# Mutations in a minibinder designed against *Neptunicella marina* pullulanase

The target was pullulanase from *Neptunicella marina*, possibly a single domain of the protein.

Target sequence: MLSTALLNGCAATSALTDFYQPKSHDDLYLRGGFTWWEADEAFKVEESADNVYSVKTELIADGQPYEFRFVDKDWTEGSNCGYLDKSNQIIEVNVPANTNCNSTNENFRFTPPSSGLYEFSIDFTDEDNPLTLVKKVN

Starting binder sequence: VSSFDLSGFSEESLRRFRRSIRRFLEIAEEDEDKAQEEFKAEARAMSREELRGVKQLAEEFLEELEDAYQLAQLRDFIRYLLFKLKQ

The predicted pose of the binder on its target:
Amino acid sequence: MLSTALLNGCAATSALTDFYQPKSHDDLYLRGGFTWWEADEAFKVEESADNVYSVKTELIADGQPYEFRFVDKDWTEGSNCGYLDKSNQIIEVNVPANTNCNSTNENFRFTPPSSGLYEFSIDFTDEDNPLTLVKKVN
Amino acid sequence: VSSFDLSGFSEESLRRFRRSIRRFLEIAEEDEDKAQEEFKAEARAMSREELRGVKQLAEEFLEELEDAYQLAQLRDFIRYLLFKLKQ
Repeated sequence: MLSTALLNGCAATSALTDFYQPKSHDDLYLRGGFTWWEADEAFKVEESADNVYSVKTELIADGQPYEFRFVDKDWTEGSNCGYLDKSNQIIEVNVPANTNCNSTNENFRFTPPSSGLYEFSIDFTDEDNPLTLVKKVN
Repeated sequence: VSSFDLSGFSEESLRRFRRSIRRFLEIAEEDEDKAQEEFKAEARAMSREELRGVKQLAEEFLEELEDAYQLAQLRDFIRYLLFKLKQ
């Protein structure tokens, strides 16, 4: 009876839906020097597995690191994700890095060992302990 | 790794591309944000093929530069173009 006939329209349904919905993280962008720190739609994450969000981009292996983070358009607290501590700053291929989504200045650094297509992902399977990962696609 | 072929561009287009690269580096010396905004505005009027041409010329320009700051700025410029081209 409560869930069907007694709702006061869409507002009541929306409130219940918000309460039970898992947090979505598809509002994040991969932002770094190579995007000139802009939130570009080509670098908006997409859910690539259950609660894992990723984006692919071509990288140039010129010996310089790519500095980056995952963050929404507005740099919102809680959606501004960098390294958890200094030992996590340097990303190595296929090595997950502990992530802090209340970051301000903690950008990751990744130096690709070879040029090609890379996948950058942030794994929210454990919402309190997100993991950042960089993989070469080919 | 083969480079993008520039032979399909007129000399006028190649001169325009080189000017865009040199102007970016010149402005970036004093104001990186301004350099980025001016190139973005110019790039909106360029085709994907033209952007590939600019990227190729910028990569060749790396061979001519010795200044560490200009090299870093030009490498970031090339990285940005690679991103815009999604290839």

All structures and outcomes described here are computed predictions of interface quality, and none was tested experimentally.

## Binder helices 3 and 5 and the target's loops

In the first step, A72V+R79K was predicted to be damaging relative to the starting design. Binder A72 had only grazed target Q64. R79, by contrast, had rested against target F34 and Y66, formed a salt bridge with D62 and hydrogen-bonded to the backbone of Q64 and P65. The variant could not be placed reliably on the target. Lysine keeps the charge but lacks arginine's flat, multi-donor guanidinium group, which may explain the loss, although the two mutations were not separated.

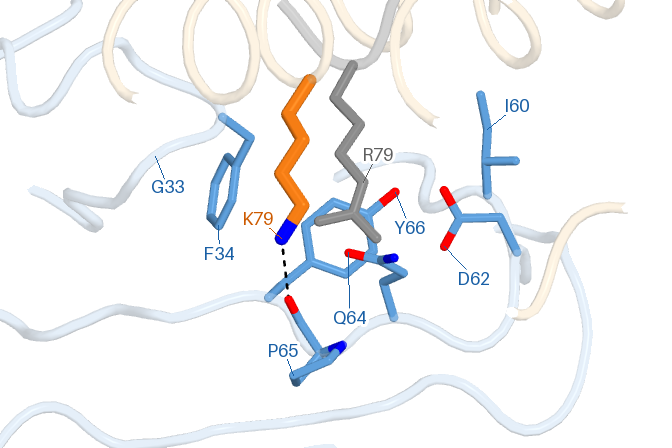
Binder R79K near target F34, D62, Q64, P65 and Y66, with the old side chain in gray, the new one in orange and target residues in blue. Dashes in these pictures mark polar contacts in a single prediction; some don't hold up in repeat predictions, and the text doesn't count them.

The calculation also disfavored Q36W. Binder Q36, on helix 3, had lain against the target's own W36, as had binder F24, F39, K40, F77 and Y80. With tryptophan in its place, no dependable binding mode emerged. A bulky, rigid ring may have been hard to fit into such crowded surroundings.

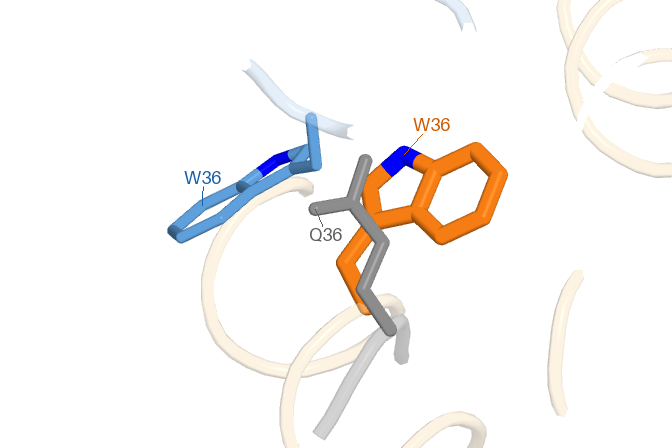
Binder Q36W beside target W36.

L65E+R75I was predicted to be damaging. Binder L65 sat in a loop without lasting contact with the target, whereas R75, on helix 5, leaned on target Q64. The variant's position on the target was uncertain. Isoleucine is shorter than arginine and offers nothing polar to this part of the surface, but the new loop charge could also have contributed.

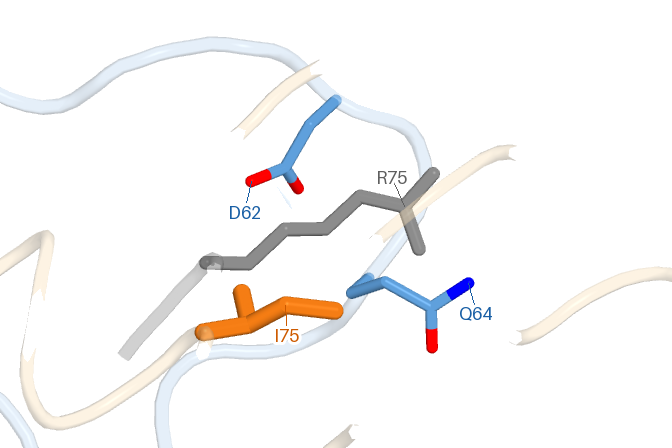
Binder R75I near target D62 and Q64.

Pairing the same mutation differently, as R75I+K86S, was likewise disfavored. Binder K86 had no persistent target contact in the starting design, and the complex again could not be modelled with confidence. The shared removal of R75 from beside target Q64 was a plausible cause in both steps, though R75I was never examined alone.

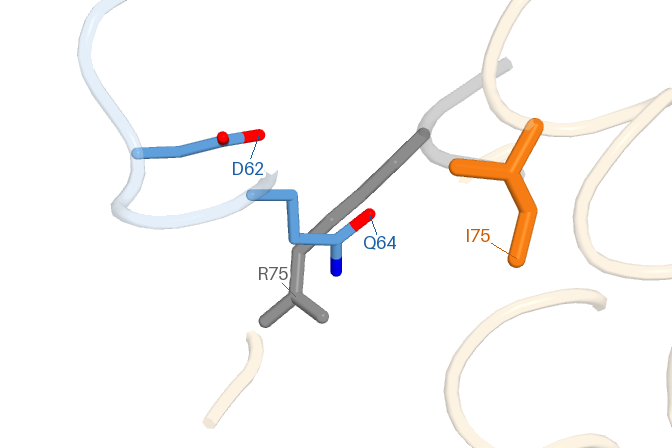
Binder R75I in the R75I+K86S variant, with target D62 and Q64.

F83D was predicted to be damaging. The binder's phenylalanine, on helix 5, had covered target D40 and F43, and without it the binding mode was no longer well defined. Aspartate removed a nonpolar surface and would have brought a negative charge close to target D40, so repulsion was a likely factor.

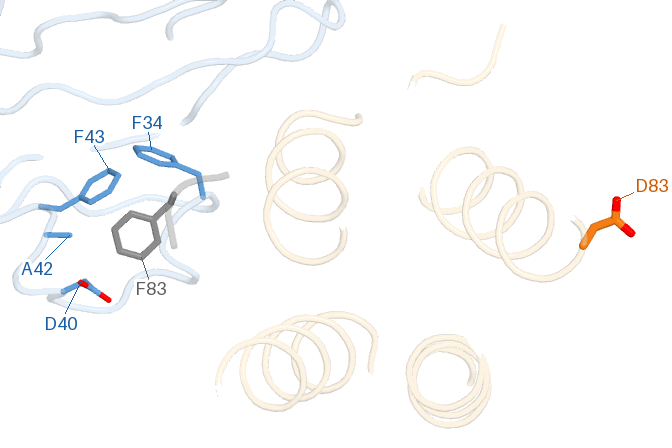
Binder F83D, laid onto the earlier design's pose, with target F34, D40, A42 and F43.

The calculation disfavored K86M as well. Although binder K86 held no stable contact, methionine at this position near the end of helix 5 left the complex poorly determined. The contacts did not explain the result. The starting design remained the current lead.

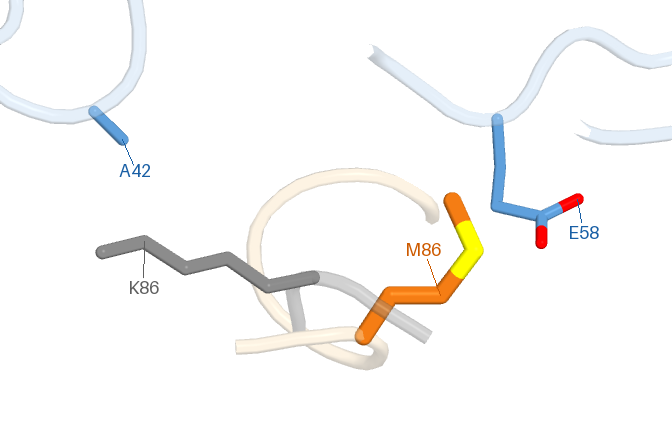
Binder K86M near target A42 and E58.

## Helix 5 along the target's G33–F43 segment

D76N was predicted to be strongly advantageous and became the current lead. Binder D76 had only brushed target W36, whereas N76 settled against target G33. Asparagine has nearly the same shape as aspartate, but it is neutral and can donate hydrogen bonds. Removing the charge probably made it less costly to bury this position against the loop of an acidic target.

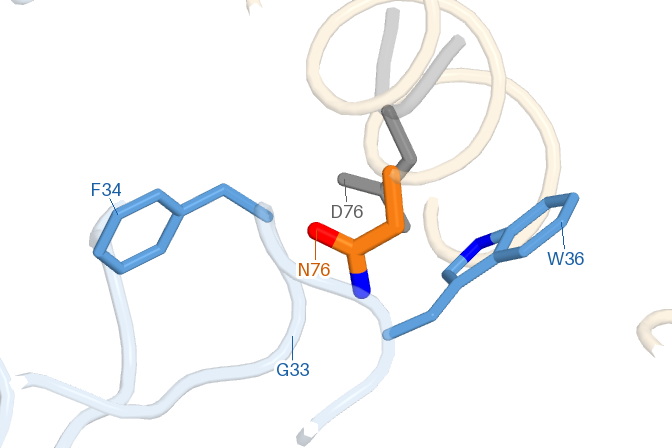
Binder D76N with target G33, F34 and W36.

Q87S was tolerated, with essentially no predicted change, and was not carried forward. The binder's terminal glutamine had been in marginal contact with target D40 and A42, and the serine hydrogen-bonded to D40. Elsewhere, binder R75 gained contact with target D62, R79 with Q64 and F83 with T35. However, binder N76 left target G33, and a salt bridge that binder K86 made with target E58 in the current lead was lost. The gains and losses appeared to cancel.

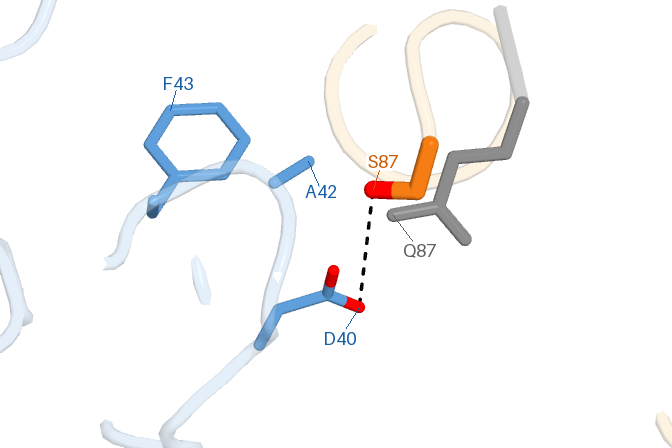
Binder Q87S with target D40, A42 and F43.

Q36L+R79H was strongly disfavored by the calculation. Binder Q36 had flanked target W36, and R79 had linked target F34, D62, Q64, P65 and Y66. No trustworthy arrangement was found for the variant. Histidine is short and mostly neutral, making it an unlikely substitute for the arginine's salt bridge and backbone hydrogen bonds. The leucine's share of the effect was unknown.

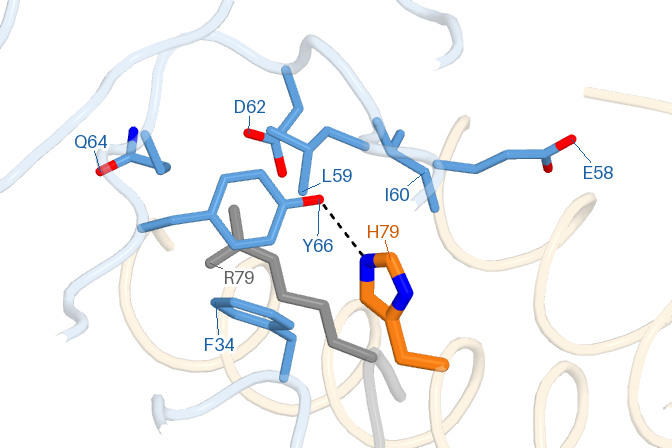
Binder R79H with target F34, I60, D62, Q64 and Y66.

R79Y+F83E was predicted to be severely damaging. It replaced both the arginine that bridged to target D62 and the phenylalanine that lay on target F43, and the binder no longer had a clear placement. Tyrosine cannot form a salt bridge, and glutamate, like the earlier aspartate at position 83, would add an acid near target D40. Either change might have been enough.

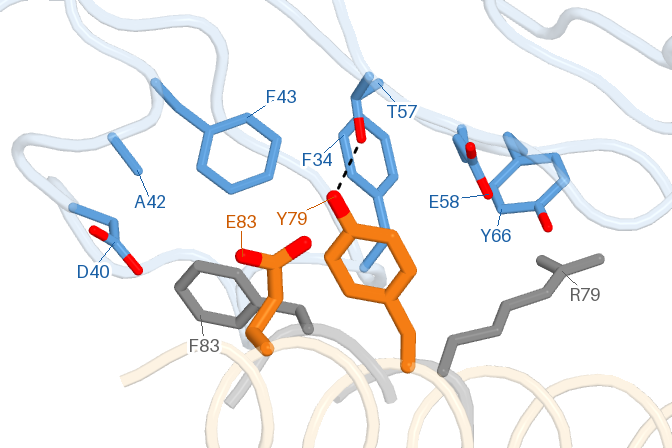
Binder R79Y+F83E with target F34, D40, F43, E58 and Y66.

## The binder's periphery and the target's F43 and E58 region

The calculation favored V1S, which joined D76N in the current lead. Neither valine nor serine at the binder's N-terminus made sustained contact with the target, so the interface offered no explanation. A small polar residue may simply have suited the chain end better.

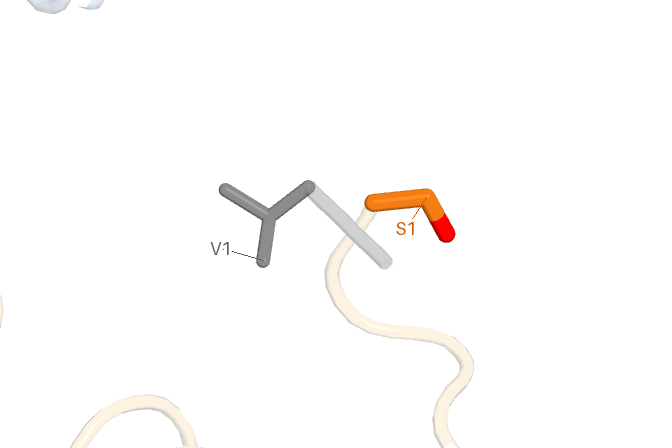
Binder V1S, with no target residue close enough to be drawn.

For F83Y+K84R, the prediction was strongly damaging. Binder F83 had contacted target F34 and F43. The tyrosine kept F43, exchanged F34 for T35 and D40, and hydrogen-bonded to E38 and D40. Next to it, the salt bridge from binder K84 to target D40 disappeared, and the arginine found no lasting partner. Binder N76 lost target G33 but gained a hydrogen bond to W36, while binder R75 and R79 picked up target D62 and Q64, respectively. The new hydrogen bonds evidently did not compensate, perhaps because the tyrosine hydroxyl competed with position 84 for target D40. Neither mutation could be blamed individually.

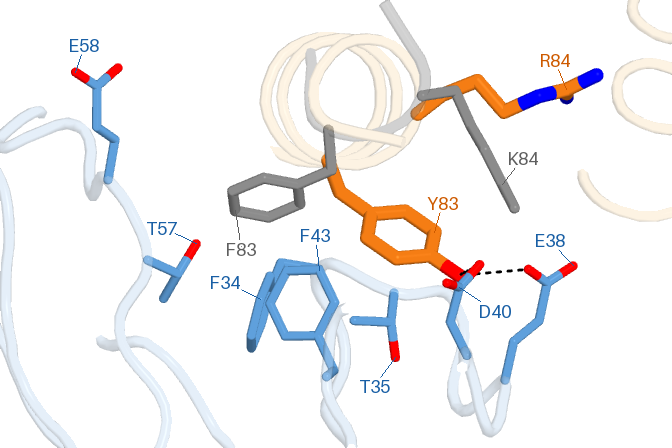
Binder F83Y+K84R with target F34, T35, E38, D40 and F43.

R22E was predicted to be advantageous and was added to the current lead. This position on binder helix 2 stayed clear of the target before and after the charge reversal. The only contact gained was between binder F83 and target A42. Any benefit was presumably indirect, possibly arising from a better charge balance among the binder's nearby arginines.

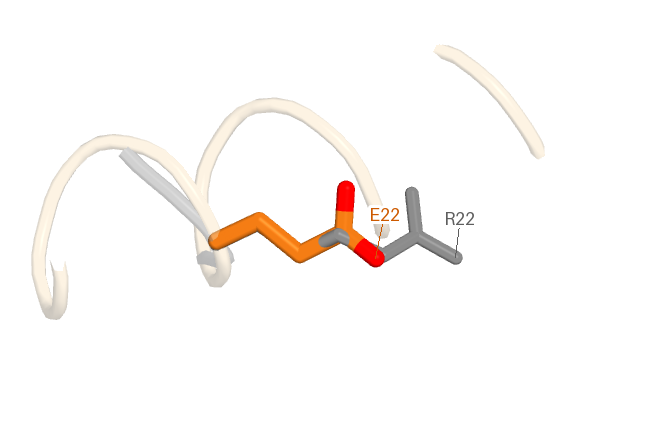
Binder R22E, with no target residue near enough to be shown.

F83T+K86Q was tolerated in the calculation, leaving the current lead unchanged. Binder F83 had touched target D40, A42 and F43, and the smaller threonine touched F34 and F43. Binder Q86 stayed against target E58 without the lysine's salt bridge, and binder Q87 gained contact with target A42. In this combination, neither an aromatic ring at 83 nor a positive charge at 86 was essential. Threonine's methyl group may have preserved enough nonpolar contact.

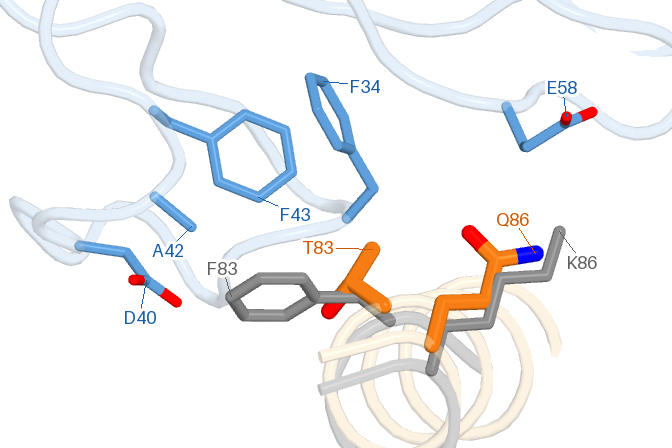
Binder F83T+K86Q with target F34, D40, A42, F43 and E58.

The predicted effect of S47T was neutral, and it was not retained. Both serine and threonine in this binder loop remained apart from the target, consistent with an extra methyl group making little difference.

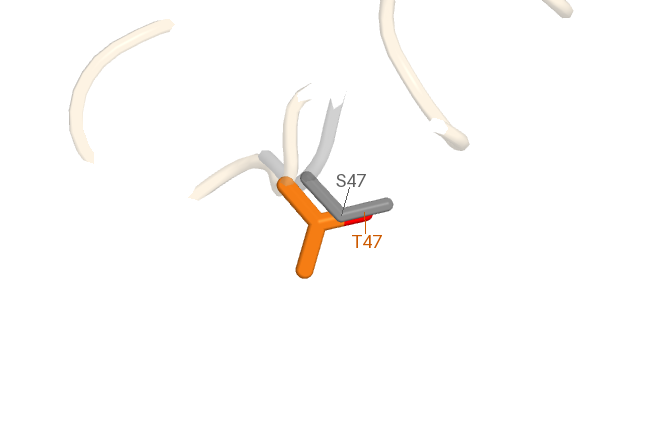
Binder S47T, with no target residue within drawing range.

K86E was strongly disfavored. Binder K86 had formed a salt bridge with target E58, whereas the glutamate scarcely reached that residue, and binder F83 also lost contact with target D40. Because neutral glutamine had been tolerated alongside F83T, repulsion between the glutamates was a likelier explanation than loss of the salt bridge alone.

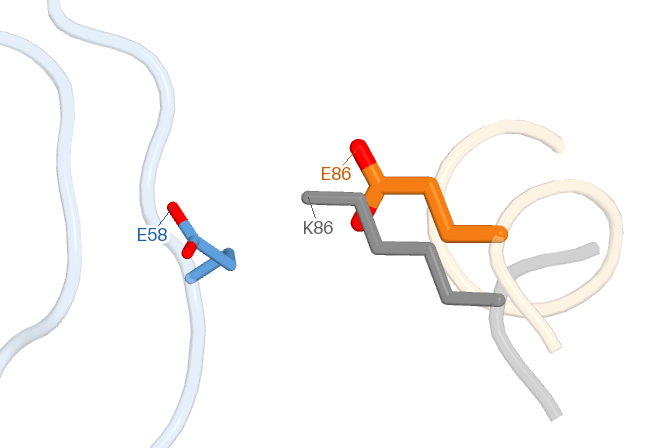
Binder K86E opposite target E58.

## Around target W36

The prediction for F24Y was severely damaging. Both phenylalanine and tyrosine at this position on binder helix 2 lay against target W36, so the contacts did not reveal the cause. The added hydroxyl may have been crowded, or buried without a hydrogen-bonding partner.

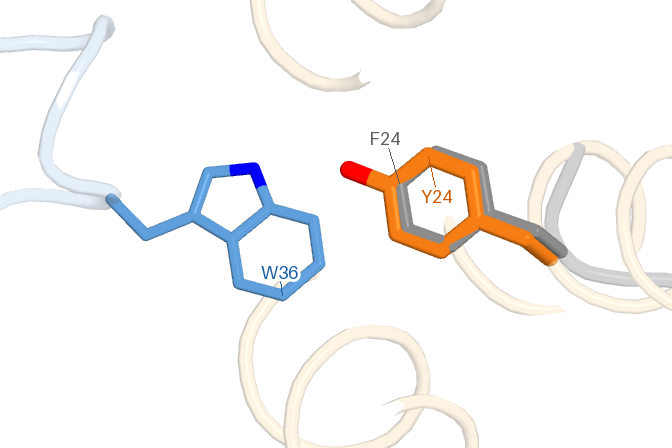
Binder F24Y beside target W36.

The calculation strongly disfavored Y80R. The binder's tyrosine, on helix 5, had spanned target T35 and W36, and the arginine variant lacked a credible docked position. A flexible, charged side chain probably could not replace the broad ring surface, even with target E38 nearby.

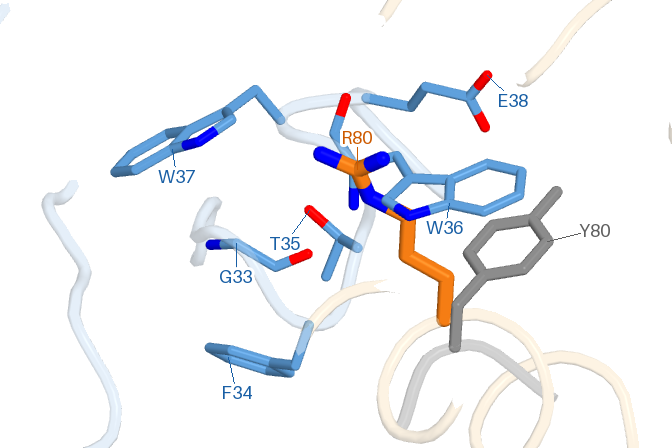
Binder Y80R, laid onto the earlier design's pose, with target G33, F34, T35, W36, W37 and E38.

Q36K+Q73V was predicted to be advantageous and became the current lead. Binder K36 kept the glutamine's contact with target W36, position 73 on helix 5 had no regular target contact in either form, and binder F83 lost its contact with target A42. Lysine's flexible chain can lie along an indole ring, as the tryptophan tried earlier may have been too bulky to do, and its charge complements an acidic target. Valine might instead have altered the binder's internal packing. The improvement could not be assigned to either mutation.

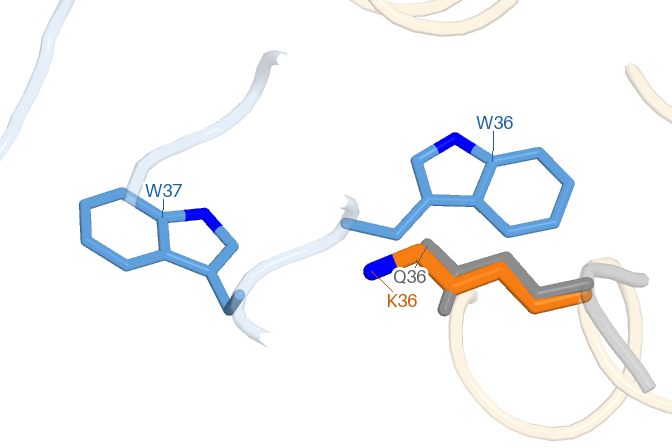
Binder Q36K with target W36 and W37.

## The whole interface

The best design overall carried V1S+R22E+Q36K+Q73V+D76N. It was strongly favored over the starting design, and its interface was predicted with confidence.

Final binder sequence: SSSFDLSGFSEESLRRFRRSIERFLEIAEEDEDKAKEEFKAEARAMSREELRGVKQLAEEFLEELEDAYQLAVLRNFIRYLLFKLKQ

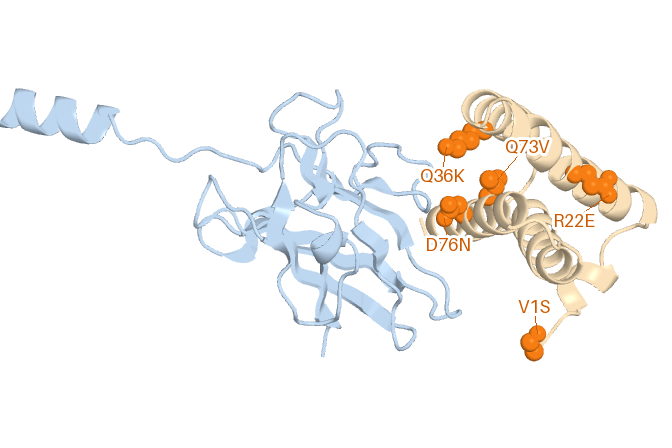
The final complex, with the target in pale blue, the binder in pale orange and side chains that differ from the starting design as orange spheres.

The predictions favored a binder that surrounded target W36 with the aromatic rings of F24, F39, F77 and Y80 and the long chains of K36 and K40. This site appeared sensitive to shape and polarity: tyrosine at binder position 24, tryptophan at 36 and arginine at 80 were each disfavored alone. Beside it, target G33 was better matched by neutral asparagine than by aspartate at binder position 76, the mutation with the largest predicted gain.

The target's acidic residues were met mainly by basic side chains. In the final model, binder K40 paired with target E38, K84 with D40, and both R75 and R79 with D62. R79 also contacted target F34 and Y66 and bonded to the backbone of Q64 and P65. Every variant that replaced binder R75, R79 or K84 was disfavored, although each carried a second mutation. Binder L82 and F83 supplied nonpolar contact with target I60 and F43, and binder Q87 hydrogen-bonded to target D40.

The predictions argued against acids at binder positions 76, 83 and 86, although binder E37 remained close to target E38 as an untested like-charge pair. Threonine at 83 and glutamine at 86 were acceptable together, while extra hydrogen bonds did not by themselves improve a design. What the calculations favored was close, largely aromatic packing around target W36, a neutral amide against G33, and lysine or arginine facing E38, D40 and D62.